Client: The target is the YokE-like PH domain-containing protein from Frankiaceae.

Target sequence: MGAGLFVENPVSVTCFLRGAADAVPPRWSFGVLILDGRTLTWRSFYYCSRNRVTRLPSRLDVEQVREVRGAEKFKIKADLFRIVVCQSTSGRLELGLPALDVPLVRRAIQRDQGESFPVSG

Starting minibinder: DLFKKLYDKFLKAIAFKSLIRRLGEILENPDEEVPEEEEKEIYKFLIKNFGLSKDDLPSKEEKEEFYKKIYDEFVSFDIKQ

This is the structural model for those sequences.
């Protein structure tokens, strides 16, 4: 089978998460963002016995991709990570991602913007 | 102090896996141009973390071979772990 561009595999990327949106931690929390092509979910790495899966709002609008700054540098290594600032209907949220995962996550967010996810198969 | 060093090493390993994932995508899609900003991030990472100099960076004609060499070497290392 040649280049199956619509063959989707679940992809997980490291993601610090923070925001005011529903179910999103208010302080920078370390975890894993799961890109299933149908949903964006986040799982805290920090509390293994209480791993809760947070389903991110489905209508994220990327406002900005910015550098890690200020006190964030204490937790998030600025030369390796970037901050994707998003708005949603339930509030603002921010994703701290490895710099080279930002395009992948932006594509997943665009797929999630008010349209059905691509159907695998 | 030691904890900070281990934490930084852990974050670097995470960023390394992101690099390998992206290089794999680039190699699977050779007809697609890599955006300049993304290419800069790749080169910064290699220079800062793997001791490459600016003189080691590929010319336009050498880019695909360069990315393949990096990918093959590091994926083979990562798979063994």
């Amino acid at each position: 089978m040649g280049a199956g561009l619509f063959v989707e595999n679940p992809v997980s990327v490291t993601c610090f998460l923070r925001g005011a949106a529903d179910a999103v931690p208010p302080r920078w929390s370390f975890g894993v963002l799961i890109l299933d092509g149908r949903t964006l979910t986040w799982r805290s790495f920090y509390y293994c016995s209480r791993n809760r899966v947070t389903r991110l709002p489905s209508r994220l609008d990327v406002e900005q991709v910015r550098e890690v700054r200020g006190a964030e540098k204490f937790k998030i290594k600025a030369d390796l990570f970037r901050i994707v600032v998003c708005q949603s209907t339930s509030g603002r949220l921010e994703l701290g991602l490895p710099a080279l995962d930002v395009p992948l996550v932006r594509r997943a967010i665009q797929r999630d913007q008010g349209e059905s996810f691509p159907v695998s198969g | 102090d030691l904890f900070k060093k281990l934490y930084d090493k852990f974050l670097k390993a995470i960023a390394f896996k992101s690099l390998i994932r992206r290089l794999g995508e680039i190699l699977e899609n050779p007809d697609e141009e890599v955006p300049e900003e993304e290419e800069k991030e790749i080169y910064k990472f290699l220079i800062k973390n793997f001791g490459l100099s600016k003189d080691d960076l590929p010319s336009k004609e050498e880019k695909e071979e360069f990315y393949k060499k990096i990918y093959d070497e590091f994926v083979s290392f990562d798979i063994k772990q």

Consultant: Every structure and binding outcome here is a computed prediction, not a measurement.

Client: What happens on changing binder phenylalanine 10 to methionine and serine 18 to alanine?

Consultant: This mutant is predicted to bind better and becomes the working design. In helix 1, Met10 keeps the contact with target Phe30. Ala18 gives up a hydrogen bond to target Asp101 but nestles against that residue, Pro98 and Leu100, a largely nonpolar spot that plausibly suits a methyl group. Binder Arg21 also shifts its hydrogen bond from the backbone of target Leu100 to that of Ser12. Neither replacement can be credited alone.

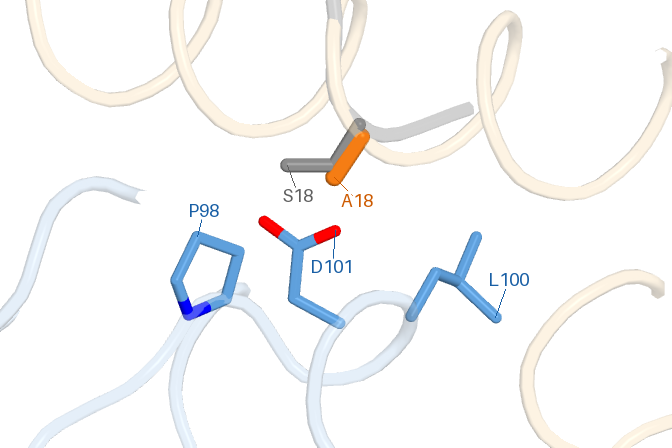
Serine 18 to alanine beside target Pro98, Leu100 and Asp101, with the old side chain gray, the new one orange and target residues blue. In every panel, a dashed line is a polar contact in that particular model; the text counts only contacts that most of the models share.

Client: And lysine 4 to arginine with arginine 21 to asparagine?

Consultant: The pair is expected to hurt, so it is dropped. Arg4 gains a hydrogen bond to the backbone of target Phe74, but Asn21 loses both the hydrogen bond to target Ser12 and a salt bridge with Asp101. Asparagine is uncharged and probably too short to reach them.

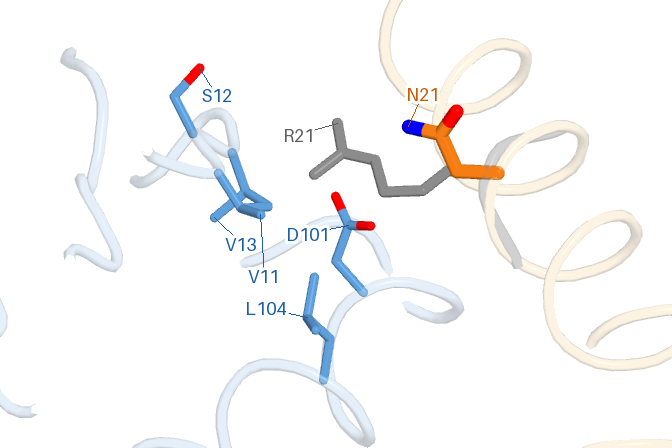
Arginine 21 to asparagine, near target Ser12 and Asp101.

Client: What about tyrosine 7 to glutamine, arginine 21 to tyrosine and asparagine 49 to histidine?

Consultant: This mutant badly underperforms in silico, and no reliable bound arrangement emerges. Tyr7 ordinarily lies against target Lys75 and hydrogen-bonds to its backbone. Removing it together with Arg21 may cost two anchors, whereas Asn49 in helix 2 only grazes target Leu80.

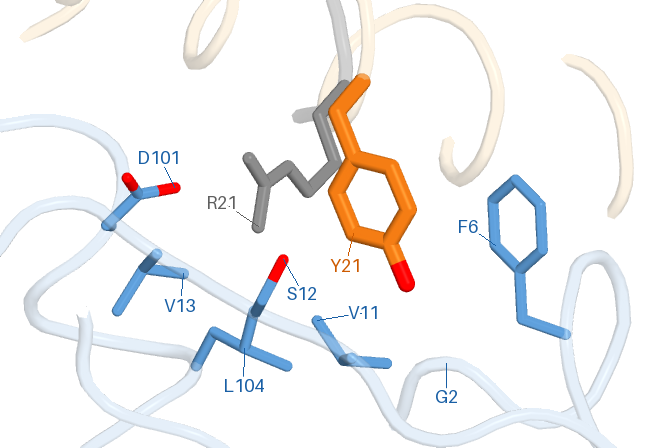
Arginine 21 to tyrosine, near target Val11, Ser12 and Asp101.

Client: Arginine 21 to asparagine, glutamate 38 to valine and asparagine 49 to tyrosine?

Consultant: These are computed to be strongly unfavorable. In helix 2, Val38 keeps target Pro103 and adds Leu5, while Tyr49 hydrogen-bonds to target Asp79 and leans on Leu80. But Asn21 again has no lasting partner, and Ala18 slips off target Pro98 and Leu100. The losses along helix 1 seem to outweigh the gains.

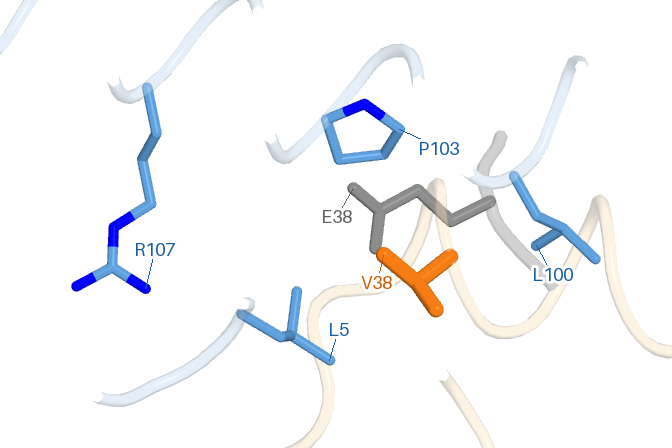
Glutamate 38 to valine, near target Leu5 and Pro103.

Client: How about binder aspartate 1 to asparagine, leucine 6 to glycine and phenylalanine 74 to leucine?

Consultant: The mutant outperforms the working design in silico and takes its place. These positions, in the opening loop, helix 1 and helix 3, have no stable contact with the target before or after. Binder Phe45 newly touches target Leu100, but the contacts do not clearly explain the gain.

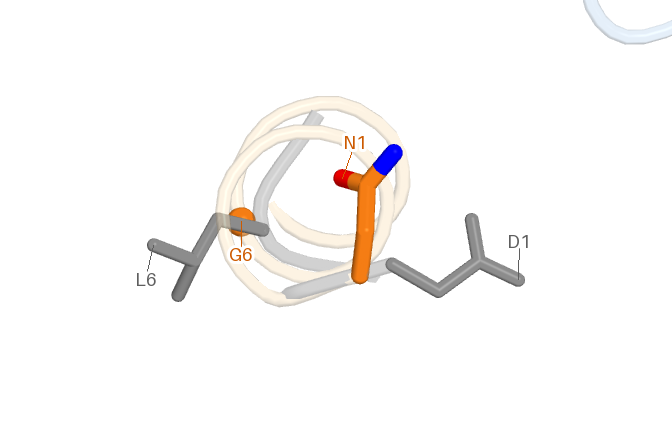
Aspartate 1 to asparagine and leucine 6 to glycine, with no target residue near enough to draw.

Client: Leucine 11 to histidine, alanine 15 to tyrosine and arginine 21 to histidine?

Consultant: That is predicted to bind far worse, with no trustworthy placement on the target. In the working design, Leu11 sits among target Phe16, Lys77 and Phe81, and Ala15 meets target Leu80. Histidine may be too polar for the first site and tyrosine too bulky for the second, and Arg21 is gone too.

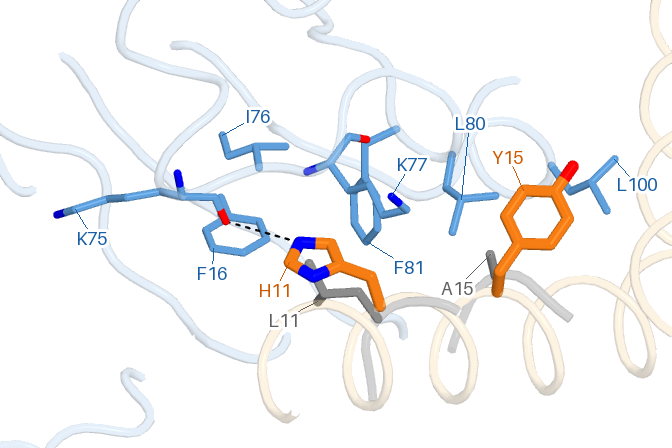
Leucine 11 to histidine and alanine 15 to tyrosine, near target Phe16, Leu80 and Phe81.

Client: What of tyrosine 7 to phenylalanine and leucine 11 to isoleucine?

Consultant: They are expected to hurt greatly. Phe7 leaves target Lys75 for Phe30, lacking the hydroxyl needed for the hydrogen bond. Ile11 retains target Lys77 and Phe81 but exchanges Phe16 for Phe30. The missing hydroxyl, the altered branching or both could be responsible.

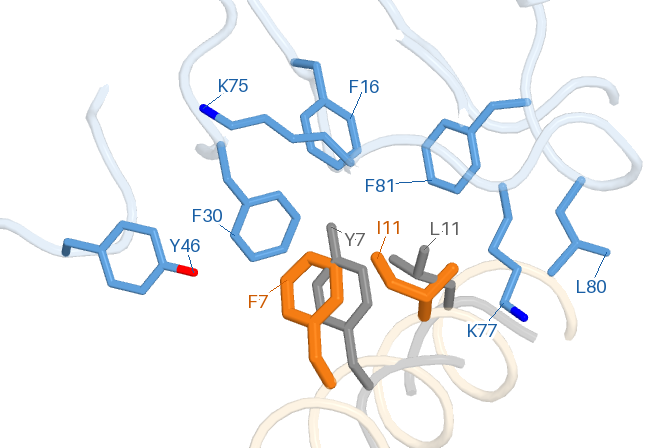
Tyrosine 7 to phenylalanine and leucine 11 to isoleucine, near target Phe16, Phe30 and Lys75.

Client: Alanine 18 to aspartate, leucine 19 to proline and lysine 48 to glutamate?

Consultant: The combination is computed to be highly unfavorable, and its new contacts are uncertain. Ala18 normally touches target Asp101, and Lys48 target Asp79, so both replacements could set acid against acid. Proline may also distort helix 1 where Leu19 meets target Leu100.

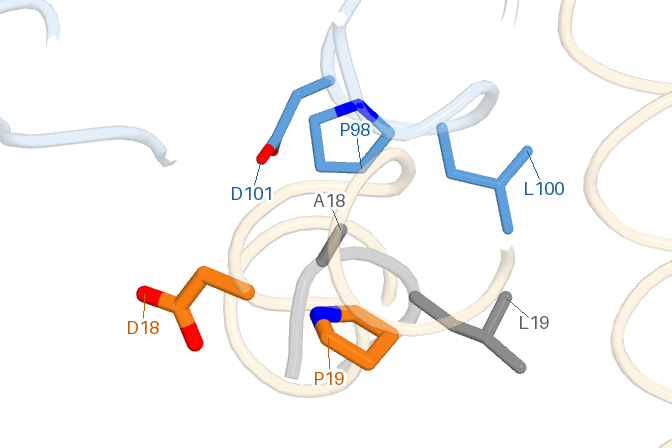
Alanine 18 to aspartate and leucine 19 to proline, overlaid on the working design's pose beside target Pro98, Leu100 and Asp101.

Client: And lysine 12 to tyrosine, isoleucine 14 to valine and arginine 21 to lysine?

Consultant: This mutant is predicted to bind much worse. Tyr12 makes fuller contact with target Leu80, and the smaller Val14 still reaches target Thr14. Lys21 preserves the salt bridge with target Asp101 but loses Val11 and the Ser12 backbone. Charge alone may not substitute for arginine's branched hydrogen-bonding group, though that replacement is not isolated.

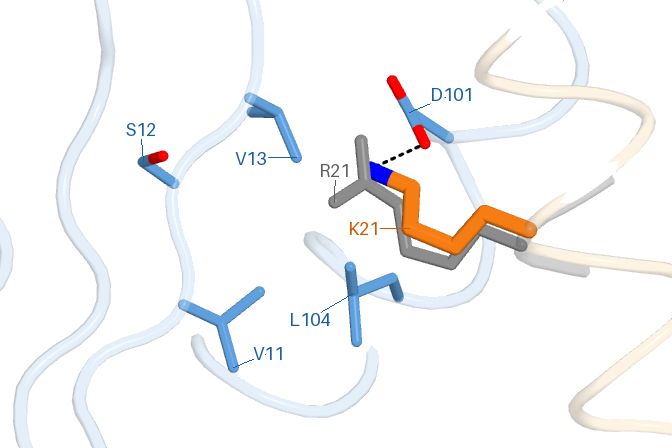
Arginine 21 to lysine, near target Val11, Ser12 and Asp101.

Client: Tyrosine 7 to histidine with isoleucine 14 to phenylalanine?

Consultant: In silico, it underperforms by a wide margin. His7 keeps the hydrogen bond to target Lys75 but rests against Phe16 instead, while Phe14 holds target Thr14 and adds Phe30. These contacts leave so large a drop unexplained.

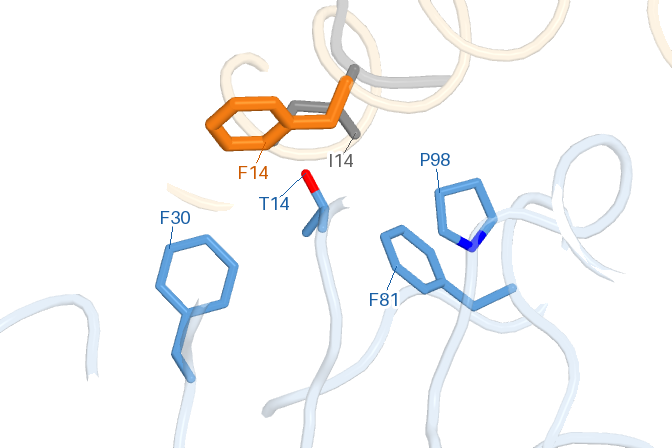
Isoleucine 14 to phenylalanine, near target Thr14 and Phe30.

Client: Isoleucine 14 to leucine with alanine 18 to aspartate?

Consultant: This is expected to hurt severely, and no dependable complex results. Leucine might fit differently against target Thr14, and Asp18 would again bring negative charge toward target Asp101 and its nonpolar neighbors.

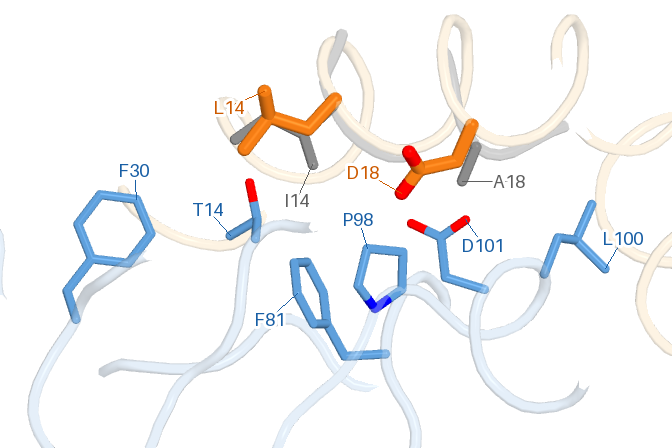
Isoleucine 14 to leucine and alanine 18 to aspartate, overlaid on the working design's pose near target Thr14, Pro98 and Asp101.

Client: What about tyrosine 7 to glutamate, alanine 18 to aspartate and leucine 19 to isoleucine?

Consultant: The mutant is predicted to bind far worse, and its position is unresolved. It removes the ring that lies on target Lys75 and reshapes the side chain facing target Leu100. All three Asp18 mutants lack a credible complex, which suggests the charge is poorly tolerated, although it never appears alone.

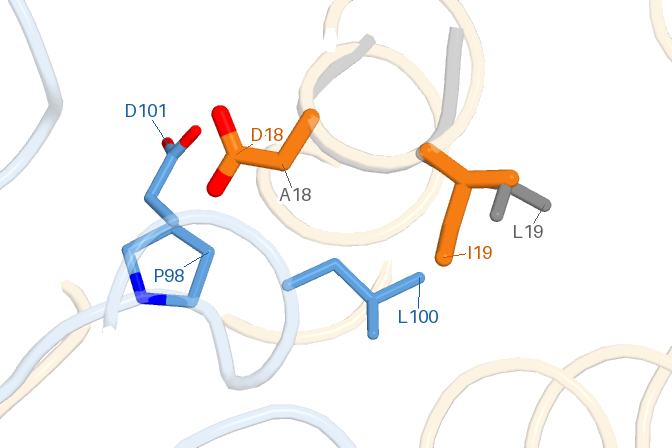
Alanine 18 to aspartate and leucine 19 to isoleucine, overlaid on the working design's pose beside target Pro98, Leu100 and Asp101.

Client: Leucine 11 to tyrosine and glutamate 25 to arginine?

Consultant: Together they are computed to be unfavorable. Tyr11 trades target Phe16 for Leu80, and binder Tyr7 loses its hold on target Lys75, perhaps displaced by the added bulk. Arg25 touches target Leu104 but forfeits glutamate's salt bridge with target Arg107 and approaches the similarly charged Arg111.

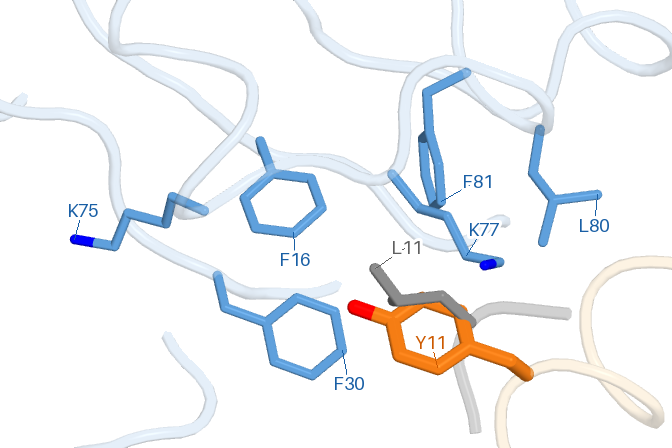
Leucine 11 to tyrosine, near target Phe16, Lys77, Leu80 and Phe81.

Client: Arginine 21 to valine, arginine 22 to glutamine and asparagine 49 to phenylalanine?

Consultant: That heavily underperforms in silico, with no convincing binding geometry. Gln22 would remove a positive charge near target Arg107, and Asn49 has only glancing contacts with target Asp79 and Leu80 to lose. The likelier cost is Val21, which cannot reproduce arginine's polar bonds.

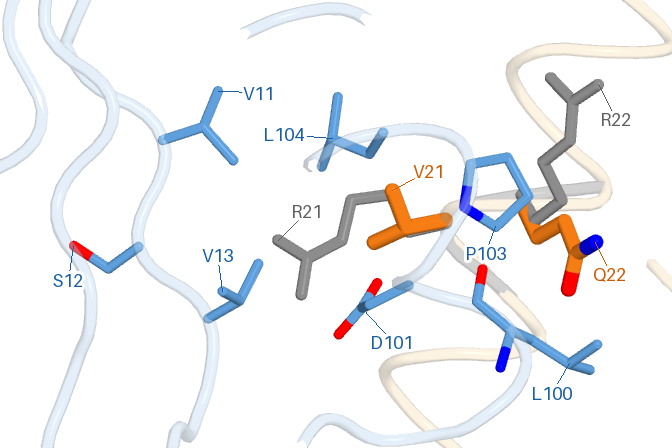
Arginine 21 to valine and arginine 22 to glutamine, overlaid on the working design's pose near target Ser12, Leu100 and Asp101.

Client: And binder phenylalanine 16 to arginine, leucine 19 to methionine and isoleucine 79 to lysine?

Consultant: These are expected to help, and all enter the working design. Met19 keeps the contact with target Leu100, which binder Arg22 gains and Phe45 loses, while Arg21 adds target Leu104. Arg16 in helix 1 and Lys79 in helix 3 have no persistent target contact, like their predecessors. Methionine's flexibility or a more polar binder surface could contribute.

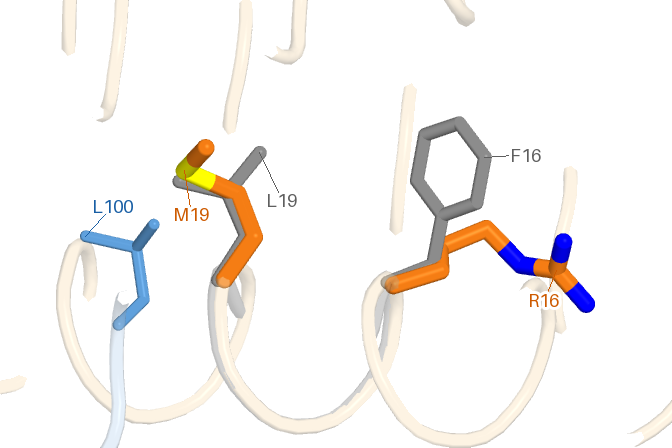
Binder leucine 19 to methionine and phenylalanine 16 to arginine, with target Leu100.

Client: Tyrosine 7 to glutamate, leucine 11 to alanine and isoleucine 14 to glutamate?

Consultant: The set is computed to be very unfavorable, and the binder cannot be placed reliably. Two acids and a methyl group probably cannot replace the packing against target Lys75, Phe16, Phe81 and Thr14.

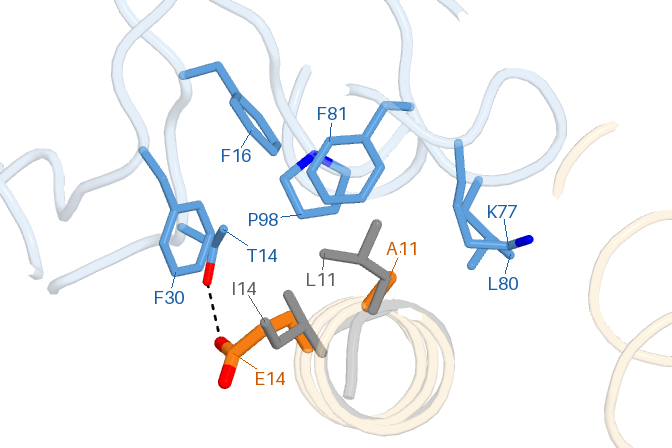
Leucine 11 to alanine and isoleucine 14 to glutamate, near target Thr14, Phe16 and Phe81.

Client: Which design comes out best overall?

Consultant: The working design carrying Asn1, Gly6, Met10, Arg16, Ala18, Met19, Leu74 and Lys79, which is predicted to bind far better than the start.

Its sequence: NLFKKGYDKMLKAIARKAMIRRLGEILENPDEEVPEEEEKEIYKFLIKNFGLSKDDLPSKEEKEEFYKKIYDELVSFDKKQ

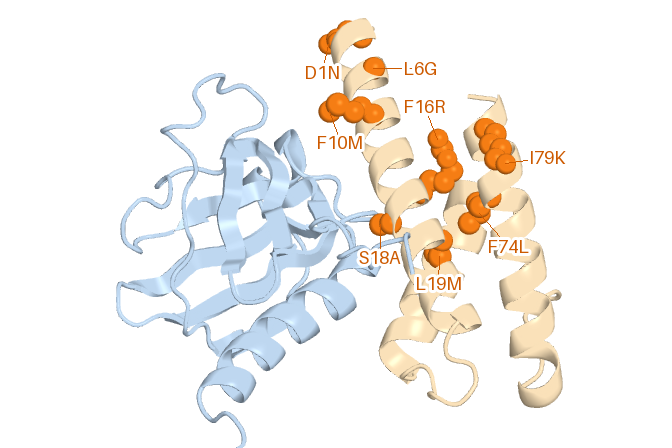
The whole final complex, with the target pale blue, the binder pale orange and side chains that differ from the start as orange spheres.

Client: What does this target want from a binder?

Consultant: The predictions favor an interface carried mainly by helix 1, though each preference is inferred from grouped replacements. They favor Tyr7's ring and hydroxyl at target Lys75, Leu11's nonpolar shape at target Phe16 and Phe81, and Ile14 at target Thr14. Further along, they favor small, uncharged Ala18 and nonpolar Met19 by target Leu100, Arg21 linking target Ser12 and Asp101, and acidic Glu25 opposite target Arg107. Helix 2 adds a salt bridge from Glu41 to target Arg82, with Ile42 and Phe45 covering target Leu100 and Leu80.

They argue against putting aspartate at binder position 18, giving up Arg21, or assuming that similar side chains are interchangeable at positions 7, 11 and 14.